The starting design was a nanobody (VHH) modelled against an S-layer homology domain-containing protein from Paenibacillus, with its CDRs and part of its framework lying along a helical surface of the target.

Target sequence: MKGVSSSEFHPEENLTGAQGIELIVRTMQLSLAAIDFNQAPTADGFFTNVKNDAWYAESFVIAHYNGLDLPADIDPNKPLTREQFAHYLVQALEKTGQYPLIKMYINIQDEKDITVDYQGTIQRALLYKIVALDAEGNFHPQQVVNRAEAAAILFAAHEFVETHKDNGEAGAPEEPATSAPATA

Starting nanobody: EVQLVESGGGLVQAGGFLRLSCELRGSDLSRYSMAWFRQAPGKEREFVAGMLRSGVSMEFVKGRFTISRDNAKSTVYLQMSSLKPEDTAIYFCARRDPSGSTSTGFGFDYWGRGTQVTVSS

Folding the sequences together gives this model.
């Protein structure tokens, strides 16, 4: 069988929830290693639509325990929107370390189209420069993310983490209170 | 002016090897994260591998493709092994836009013209 490979339908153009969450977990190198379990956790204990033997089941468990707020009824076959992908990626990214608080608001022309609970994480995604607004100032939060765009966003997130990888306790000075303003 | 020039593509039998090269001209390679993308006919362009300016890599064709760089030669490489017919595509080198991204180019501000890789069965 083809494993995670696409069928001849549009799986390569669109990123399913399963593919998106697995990529986020893998790229941010999230794990369960810091958690002491009395018994092995299972995906179907948290998610009604995730079978324990699915190829992505472990990634969903890892995401859950690392603070990604995936809904219990998430459909792993449904394509992710740009705001969903960015939201979960920021949650994962912020688990990897403490990053500067940026007290700056970026004006988003289509802000009303962003899910209310995601507005904070989308602002941070823009300030971290892992996503960007288009020339008209729009984010396009409801647009489905494709594989090429997702990979580029993940690469930008990886770049952000590596350039700010100083969780460094020994030898690391206090960072300044703010970074330079980020505008698109 | 900034220019990316790919080379090293060609026809190779399945199971074979190729090394692609991408020379960055008009800019200091050591200051940029770089990536390889590929595009097969009729398909979307896909990310293959990237390397941060720090030297840390991210590779999506795990175990078969490796990205590297030589800052002195201003060149990024993609070492391709165990090639399969499904690897047939035009391979593009791209430079990461350090200022963030636009709606186009996936956060990459310069792209090469690409080099063709064809893997025969």
């Amino acid at each position: 069988m083809k494993g995670v490979s696409s069928s001849e339908f549009h799986p390569e153009e669109n990123l399913t929830g399963a593919q998106g969450i697995e990529l986020i977990v893998r790229t941010m190198q999230l794990s369960l290693a810091a958690i002491d379990f009395n018994q092995a956790p299972t995906a179907d204990g948290f998610f009604t639509n995730v079978k324990n033997d699915a190829w992505y089941a472990e990634s969903f468990v890892i995401a859950h325990y690392n603070g990604l707020d995936l809904p219990a009824d998430i459909d792993p076959n449904k394509p992710l929107t740009r705001e969903q992908f960015a939201h979960y990626l920021v949650q994962a990214l912020e688990k990897t370390g403490q990053y500067p608080l940026i007290k700056m608001y970026i004006n988003i022309q289509d802000e009303k189209d962003i899910t209310v609970d995601y507005q904070g994480t989308i602002q941070r995604a823009l300030l971290y420069k892992i996503v960007a607004l288009d020339a008209e100032g729009n984010f396009h939060p409801q647009q489905v993310v494709n594989r090429a765009e997702a990979a580029a966003i993940l690469f930008a997130a990886h770049e952000f983490v590596e350039t700010h990888k100083d969780n460094g306790e020994a030898g690391a000075p206090e960072e300044p209170a703010t970074s330079a303003p980020a505008t698109a | 002016e900034v220019q990316l020039v790919e080379s090293g593509g060609g026809l190779v039998q399945a199971g074979g090897f190729l090394r692609l090269s991408c020379e960055l001209r008009g800019s200091d390679l050591s200051r940029y994260s770089m990536a390889w993308f590929r595009q097969a006919p009729g398909k979307e362009r896909e990310f293959v591998a990237g390397m941060l300016r720090s030297g840390v890599s991210m590779e999506f064709v795990k175990g078969r493709f490796t990205i590297s760089r030589d800052n002195a030669k201003s060149t990024v490489y993609l070492q391709m092994s165990s090639l399969k017919p499904e690897d047939t595509a035009i391979y593009f080198c791209a430079r990461r836009d350090p200022s963030g991204s636009t709606s186009t180019g996936f956060g990459f501000d310069y792209w090469g013209r690409g080099t063709q890789v064809t893997v025969s069965s």

Nothing here was measured: the structures are computed, and each change in binding is a prediction drawn from the modelled interface. Numbering is sequential along each chain, with no antibody scheme applied.

Target F155 sat at the centre, surrounded by binder S33, F47, L52, M58 and F108. Beside it, target E159 took a hydrogen bond from binder S33 and a salt bridge from binder R96. Binder F60 and F106 covered small target residues, including A151 and A152, while framework K43 paired with target E12.

## S33T in CDR1

S33T in the binder was expected to lower affinity sharply. Serine had rested against target F155 while bonding to E159, and the mutant could not be placed reliably. Threonine keeps the hydroxyl, so its extra methyl may have been too much for the space.

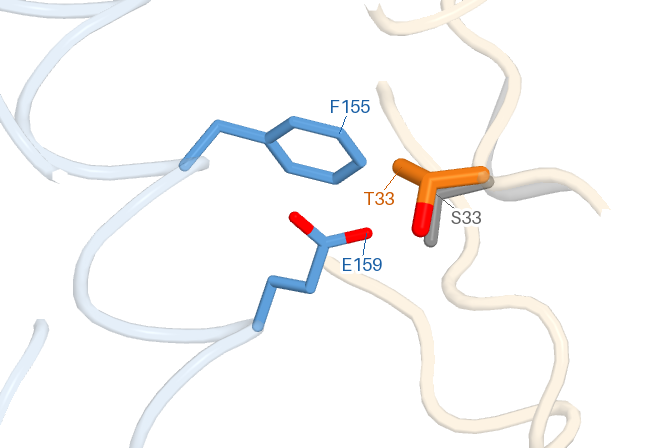
S33T laid onto the earlier pose, with the old side chain gray, the new one orange, and target F155 and E159 blue. These views use one predicted model apiece and draw its polar contacts as dashes; the text follows the consensus of the predictions, so the two can differ.

## M34F in CDR1

With M34F, binding was predicted to persist about unchanged. The pose shifted, but both side chains only grazed target F155, so the ring apparently found little to gain. The starting design remained the current lead.

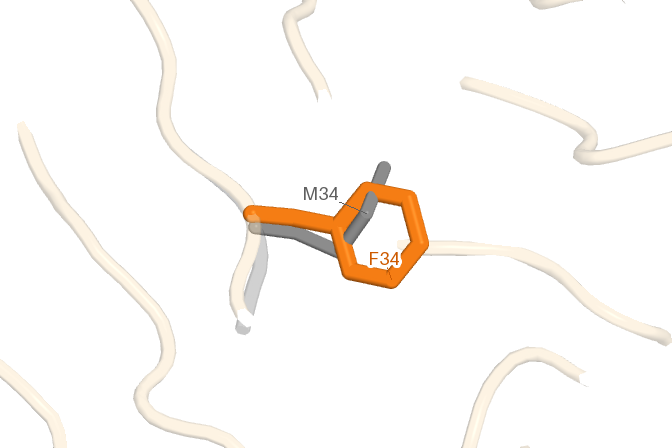
M34F, with the old binder laid onto the new pose and no target residue near enough to draw.

## L52N in CDR2

Predicted affinity for the L52N mutant went down. Leucine had lain across target F155, H158, E159 and E162, whereas asparagine gave no trustworthy pose. Despite its charges, this patch offers rings and methylene groups, which probably suit a hydrocarbon better than an amide.

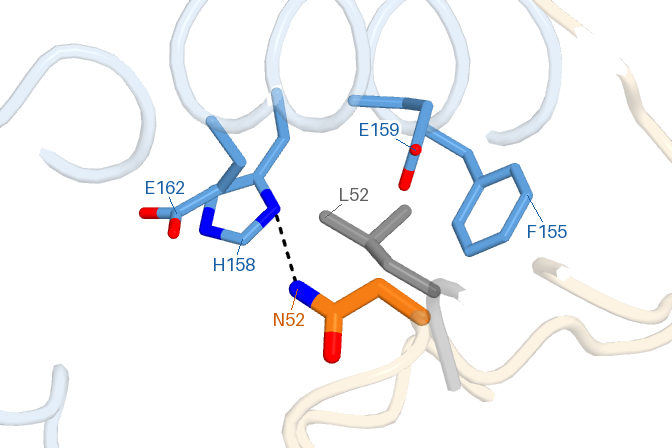
L52N beside target F155, H158, E159 and E162.

## P98W in CDR3

P98W was expected to raise affinity. Proline had made no lasting contact, but tryptophan reached target F160, T163 and P173, plausibly burying surface that had gone unused. As the pose shifted, binder F60 also met target R147 and A148, and the backbone of binder G100 bonded to target K129. This mutant became the current lead.

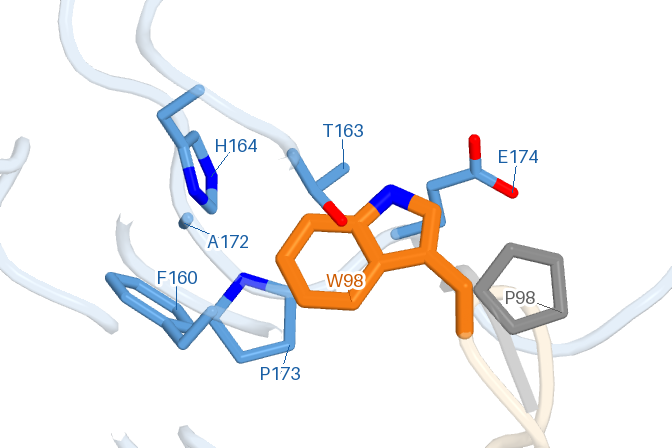
P98W near target F160, T163, H164 and P173, with the old binder laid onto the new pose.

## G50S in CDR2

When G50S was added, modelled binding weakened greatly. Glycine had just brushed target F155, and with serine the complex was too uncertain to interpret. The absence of a side chain may be what leaves room for the target's ring.

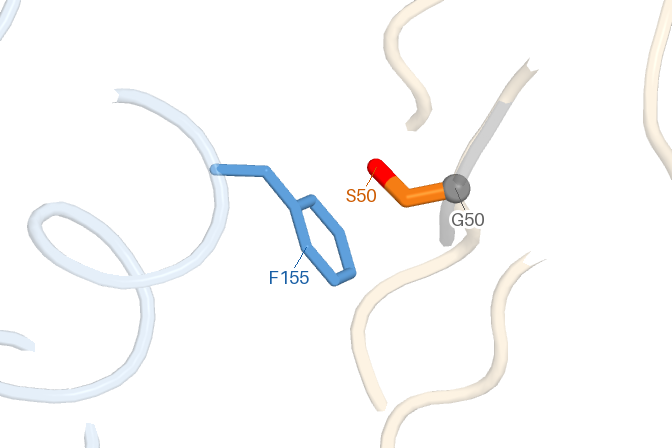
G50S laid onto the earlier pose, next to target F155.

## M58L in CDR2

Predicted affinity for the M58L mutant stayed about the same. Methionine had touched target L154 and F155; leucine, in a shifted pose, kept only F155. Hydrophobic cover of that ring seemed enough to break even, and the mutation was not kept.

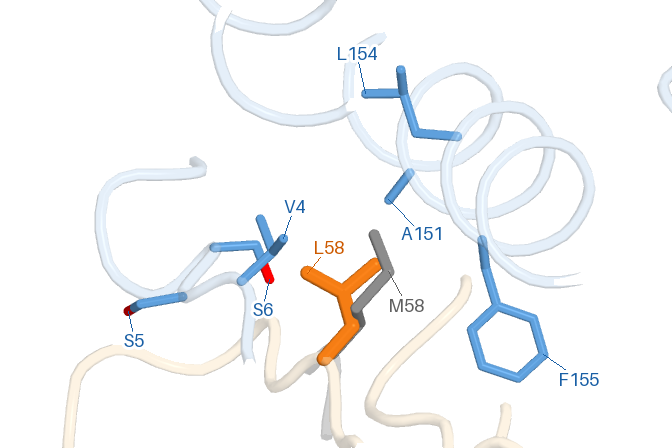
M58L with target S5, A151, L154 and F155.

## G50A in CDR2

G50A was expected to cost a great deal of affinity. A methyl at glycine's glancing contact with target F155 left no dependable pose. That argued against serine's polarity as the cause and pointed toward crowding, or a backbone shape that favors glycine.

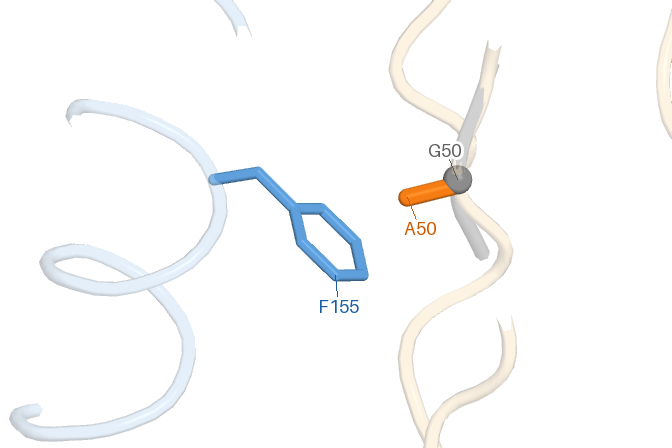
G50A laid onto the earlier pose, beside target F155.

## M58F in CDR2

With M58F, binding was predicted to strengthen. Phenylalanine kept methionine's contacts with target L154 and F155 and added T27 and H158, suggesting that a broad, rigid ring filled this site better. The pose adjusted too: binder W98 settled against target K129 and binder F106 against target V131 and A132, though a backbone hydrogen bond between binder S103 and target L133 was lost. The current lead became M58F+P98W.

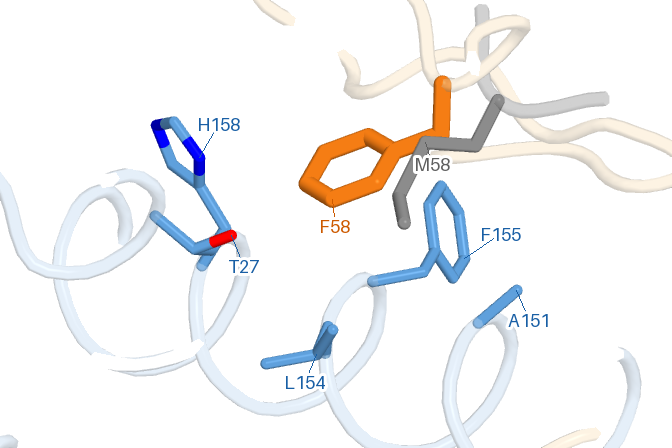
M58F among target T27, A151, L154, F155 and H158.

## W98K in CDR3

Predicted affinity for the W98K mutant fell steeply. In the current lead, tryptophan lay against target Y128, K129, F160 and H164, with hydrogen bonds from its ring to the Y128 backbone and from its own backbone to K129. Lysine held none of these steadily, presumably because a flexible, charged chain cannot replace a flat indole. In the altered pose, binder S33 met target F155, but binder F106 lost target V131.

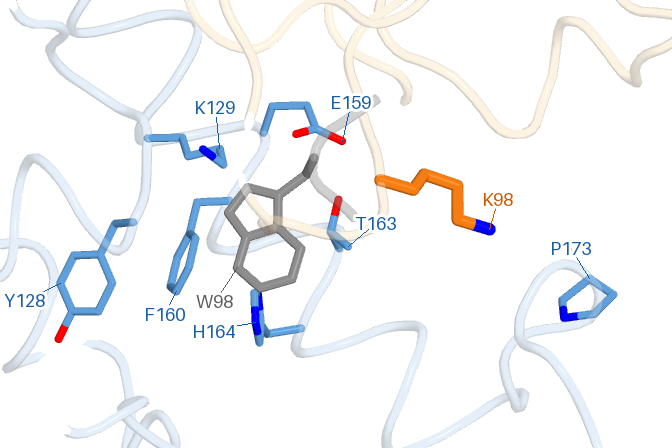
W98K with target Y128, K129, F160 and H164.

## W98D in CDR3

W98D was expected to lower affinity. The pose moved, and aspartate replaced tryptophan's packing and hydrogen bonds with no stable contact, even to nearby target K129. Since both charges lost ground, the site appeared to reward aromatic bulk.

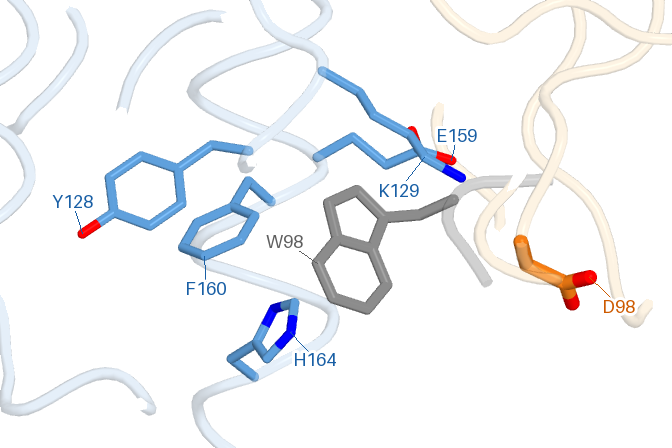
W98D with target Y128, K129, E159, F160 and H164.

## R95Q in CDR3

When R95Q was applied, computed binding held about level. Neither arginine nor glutamine engaged the target consistently, which may explain the tolerance. A shift brought binder S33 onto target F155 and took binder F106 off target V131 and A132. The mutation was not carried forward.

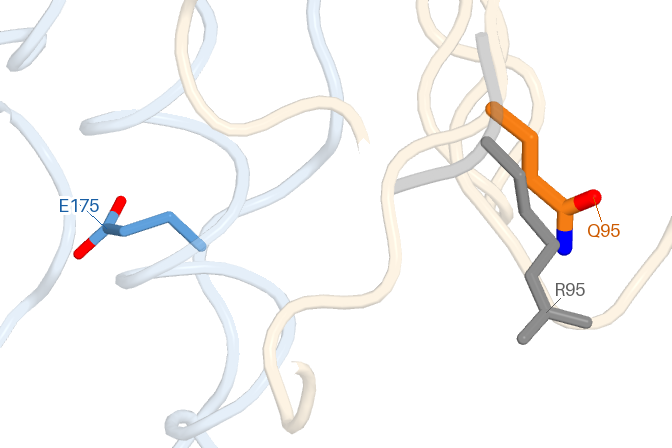
R95Q with target E175.

## R96D in CDR3

Predicted affinity for the R96D mutant dropped sharply. Arginine had formed a salt bridge with target E159, leaned on A156 and bonded to the K129 backbone. Aspartate yielded no credible pose; it is probably too short for those contacts, and would bring a like charge toward E159.

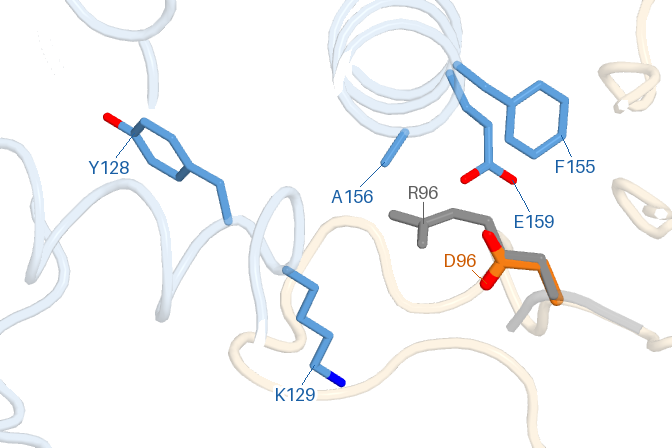
R96D laid onto the earlier pose, near target K129, A156 and E159.

## G50Y in CDR2

G50Y was expected to reduce affinity severely. Where glycine had skimmed target F155, tyrosine left the binder's placement unresolved. Any prospect of ring stacking was likely defeated by lack of room.

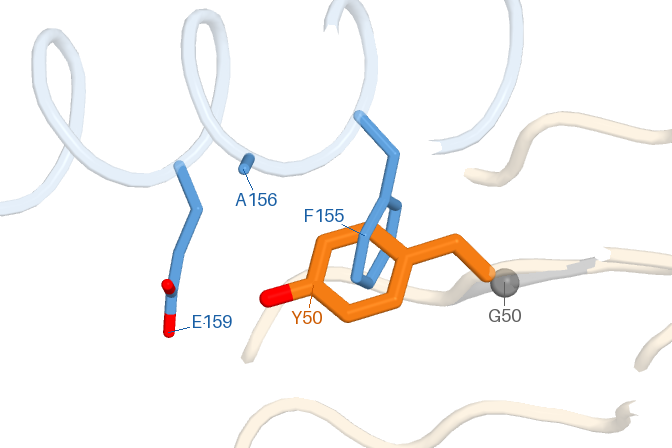
G50Y laid onto the earlier pose, with target F155, A156 and E159.

## S99Y in CDR3

With S99Y, modelled binding strengthened. Serine had hardly reached target K129, whereas tyrosine rested on T163, plausibly extending the surface covered by neighboring binder W98. The shifted pose also put binder A35 against target F155 and binder F60 against target P11, so part of the gain may have been indirect. The current lead became M58F+P98W+S99Y.

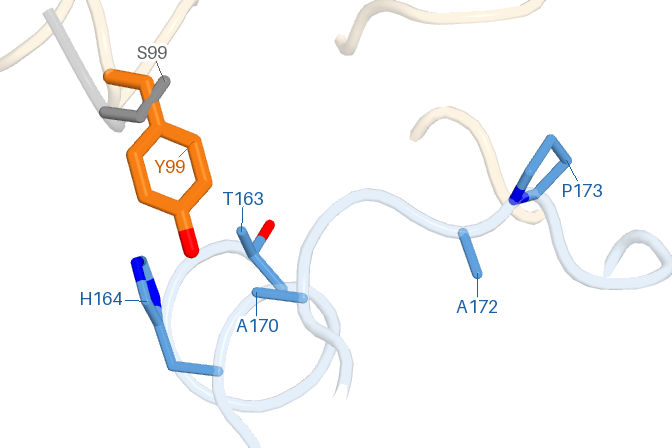
S99Y near target T163, H164, A170 and P173.

## L52Y in CDR2

Predicted affinity for the L52Y mutant went far down. Tyrosine kept leucine's contacts with target F155, H158 and E159 and added hydrogen bonds to H158 and the F155 backbone, but lost E162. As the pose moved, binder S33 bonded to target E159, while binder A35, F58 and F60 came away from target F155, H158 and P11, respectively. The new hydrogen bonds apparently could not repay the disturbed packing.

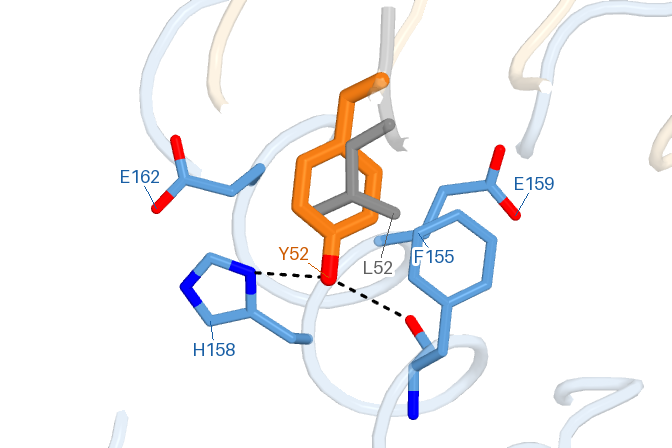
L52Y against target F155, H158, E159 and E162.

## T104L in CDR3

T104L was expected to leave affinity essentially intact. Both residues touched I106 in a target loop, so greater hydrophobicity seemed to add little. With the pose shifting, binder R53 gained target A170 and binder F60 lost target P11 and A151. The current lead kept its threonine.

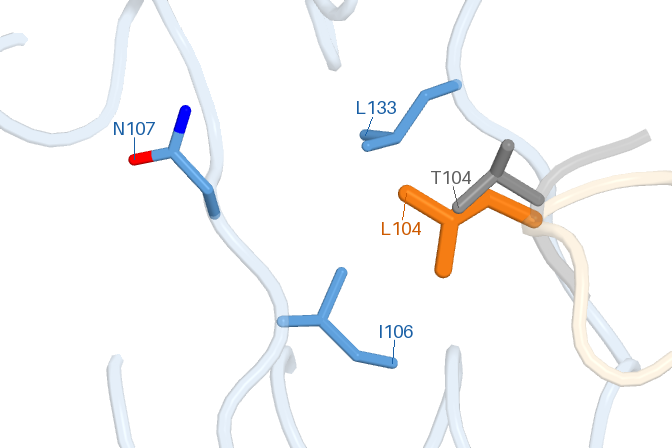
T104L beside target I106, N107 and L133.

## G50L in CDR2

When G50L was applied, binding was predicted to weaken drastically. Glycine's light touch on target F155 gave way to an unreliable pose. Polar, small, aromatic and aliphatic replacements had all fared alike, consistent with a position that has no room for a side chain.

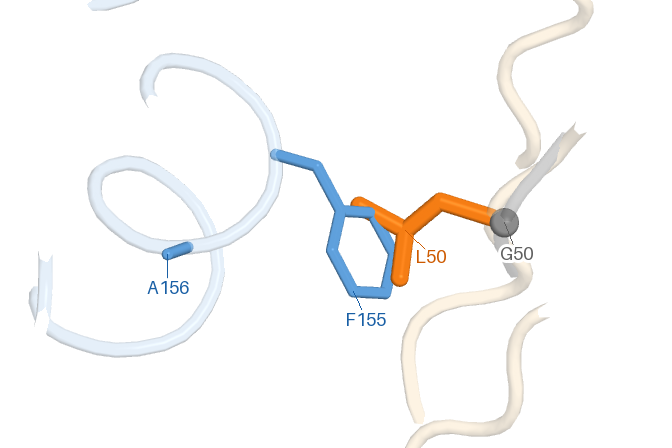
G50L laid onto the earlier pose, near target F155 and A156.

## F58A in CDR2

Predicted affinity for the F58A mutant fell a long way. Phenylalanine had spanned target T27, L154, F155 and H158; alanine scarcely reached F155. In the shifted pose, binder A35 and Y99 lost their packing and W98 its bond to the target Y128 backbone. New hydrogen bonds from binder Y32 and G100 to target E175 and K129 did not compensate, suggesting that the ring helped seat the whole binder.

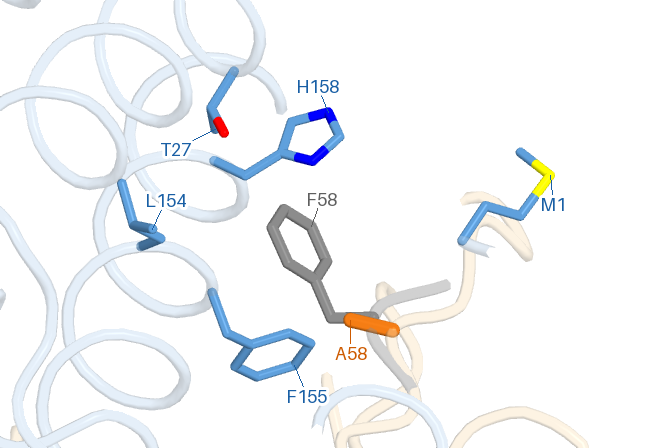
F58A with target T27, L154, F155 and H158.

## The final design

The best design overall was M58F+P98W+S99Y, with a confidently modelled interface and predicted binding far better than at the start.

Final nanobody: EVQLVESGGGLVQAGGFLRLSCELRGSDLSRYSMAWFRQAPGKEREFVAGMLRSGVSFEFVKGRFTISRDNAKSTVYLQMSSLKPEDTAIYFCARRDWYGSTSTGFGFDYWGRGTQVTVSS

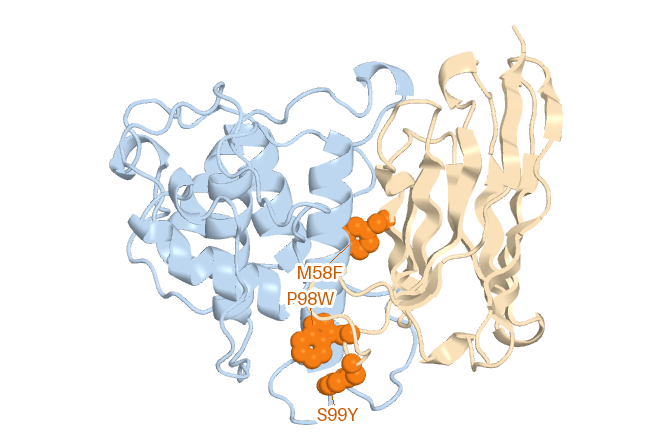
The final complex, with the target pale blue, the binder pale orange, and the side chains of M58F+P98W+S99Y as orange spheres.

## What this target wants

The predictions favored a close hydrophobic fit around target F155. On the binder, that meant phenylalanine at 58, where methionine and leucine were serviceable, along with leucine at 52, serine at 33 and glycine at 50. Binder F47, F60, F106 and F108 also lined the interface, though no mutant tested them. Further along the target, the predictions favored binder arginine at 96 to pair with E159, tryptophan at 98 to span Y128, K129, F160 and H164, and tyrosine at 99 to cover T163.

They argued against any side chain at binder position 50, threonine at 33, an amide or bulky phenol at 52, truncation at 58, charge reversal at 96 and a charged residue at 98. The mutations tried at 34, 95 and 104 made little predicted difference. Aromatic rings helped in the models where they reached additional target surface, and hurt where the fit around F155 already appeared snug.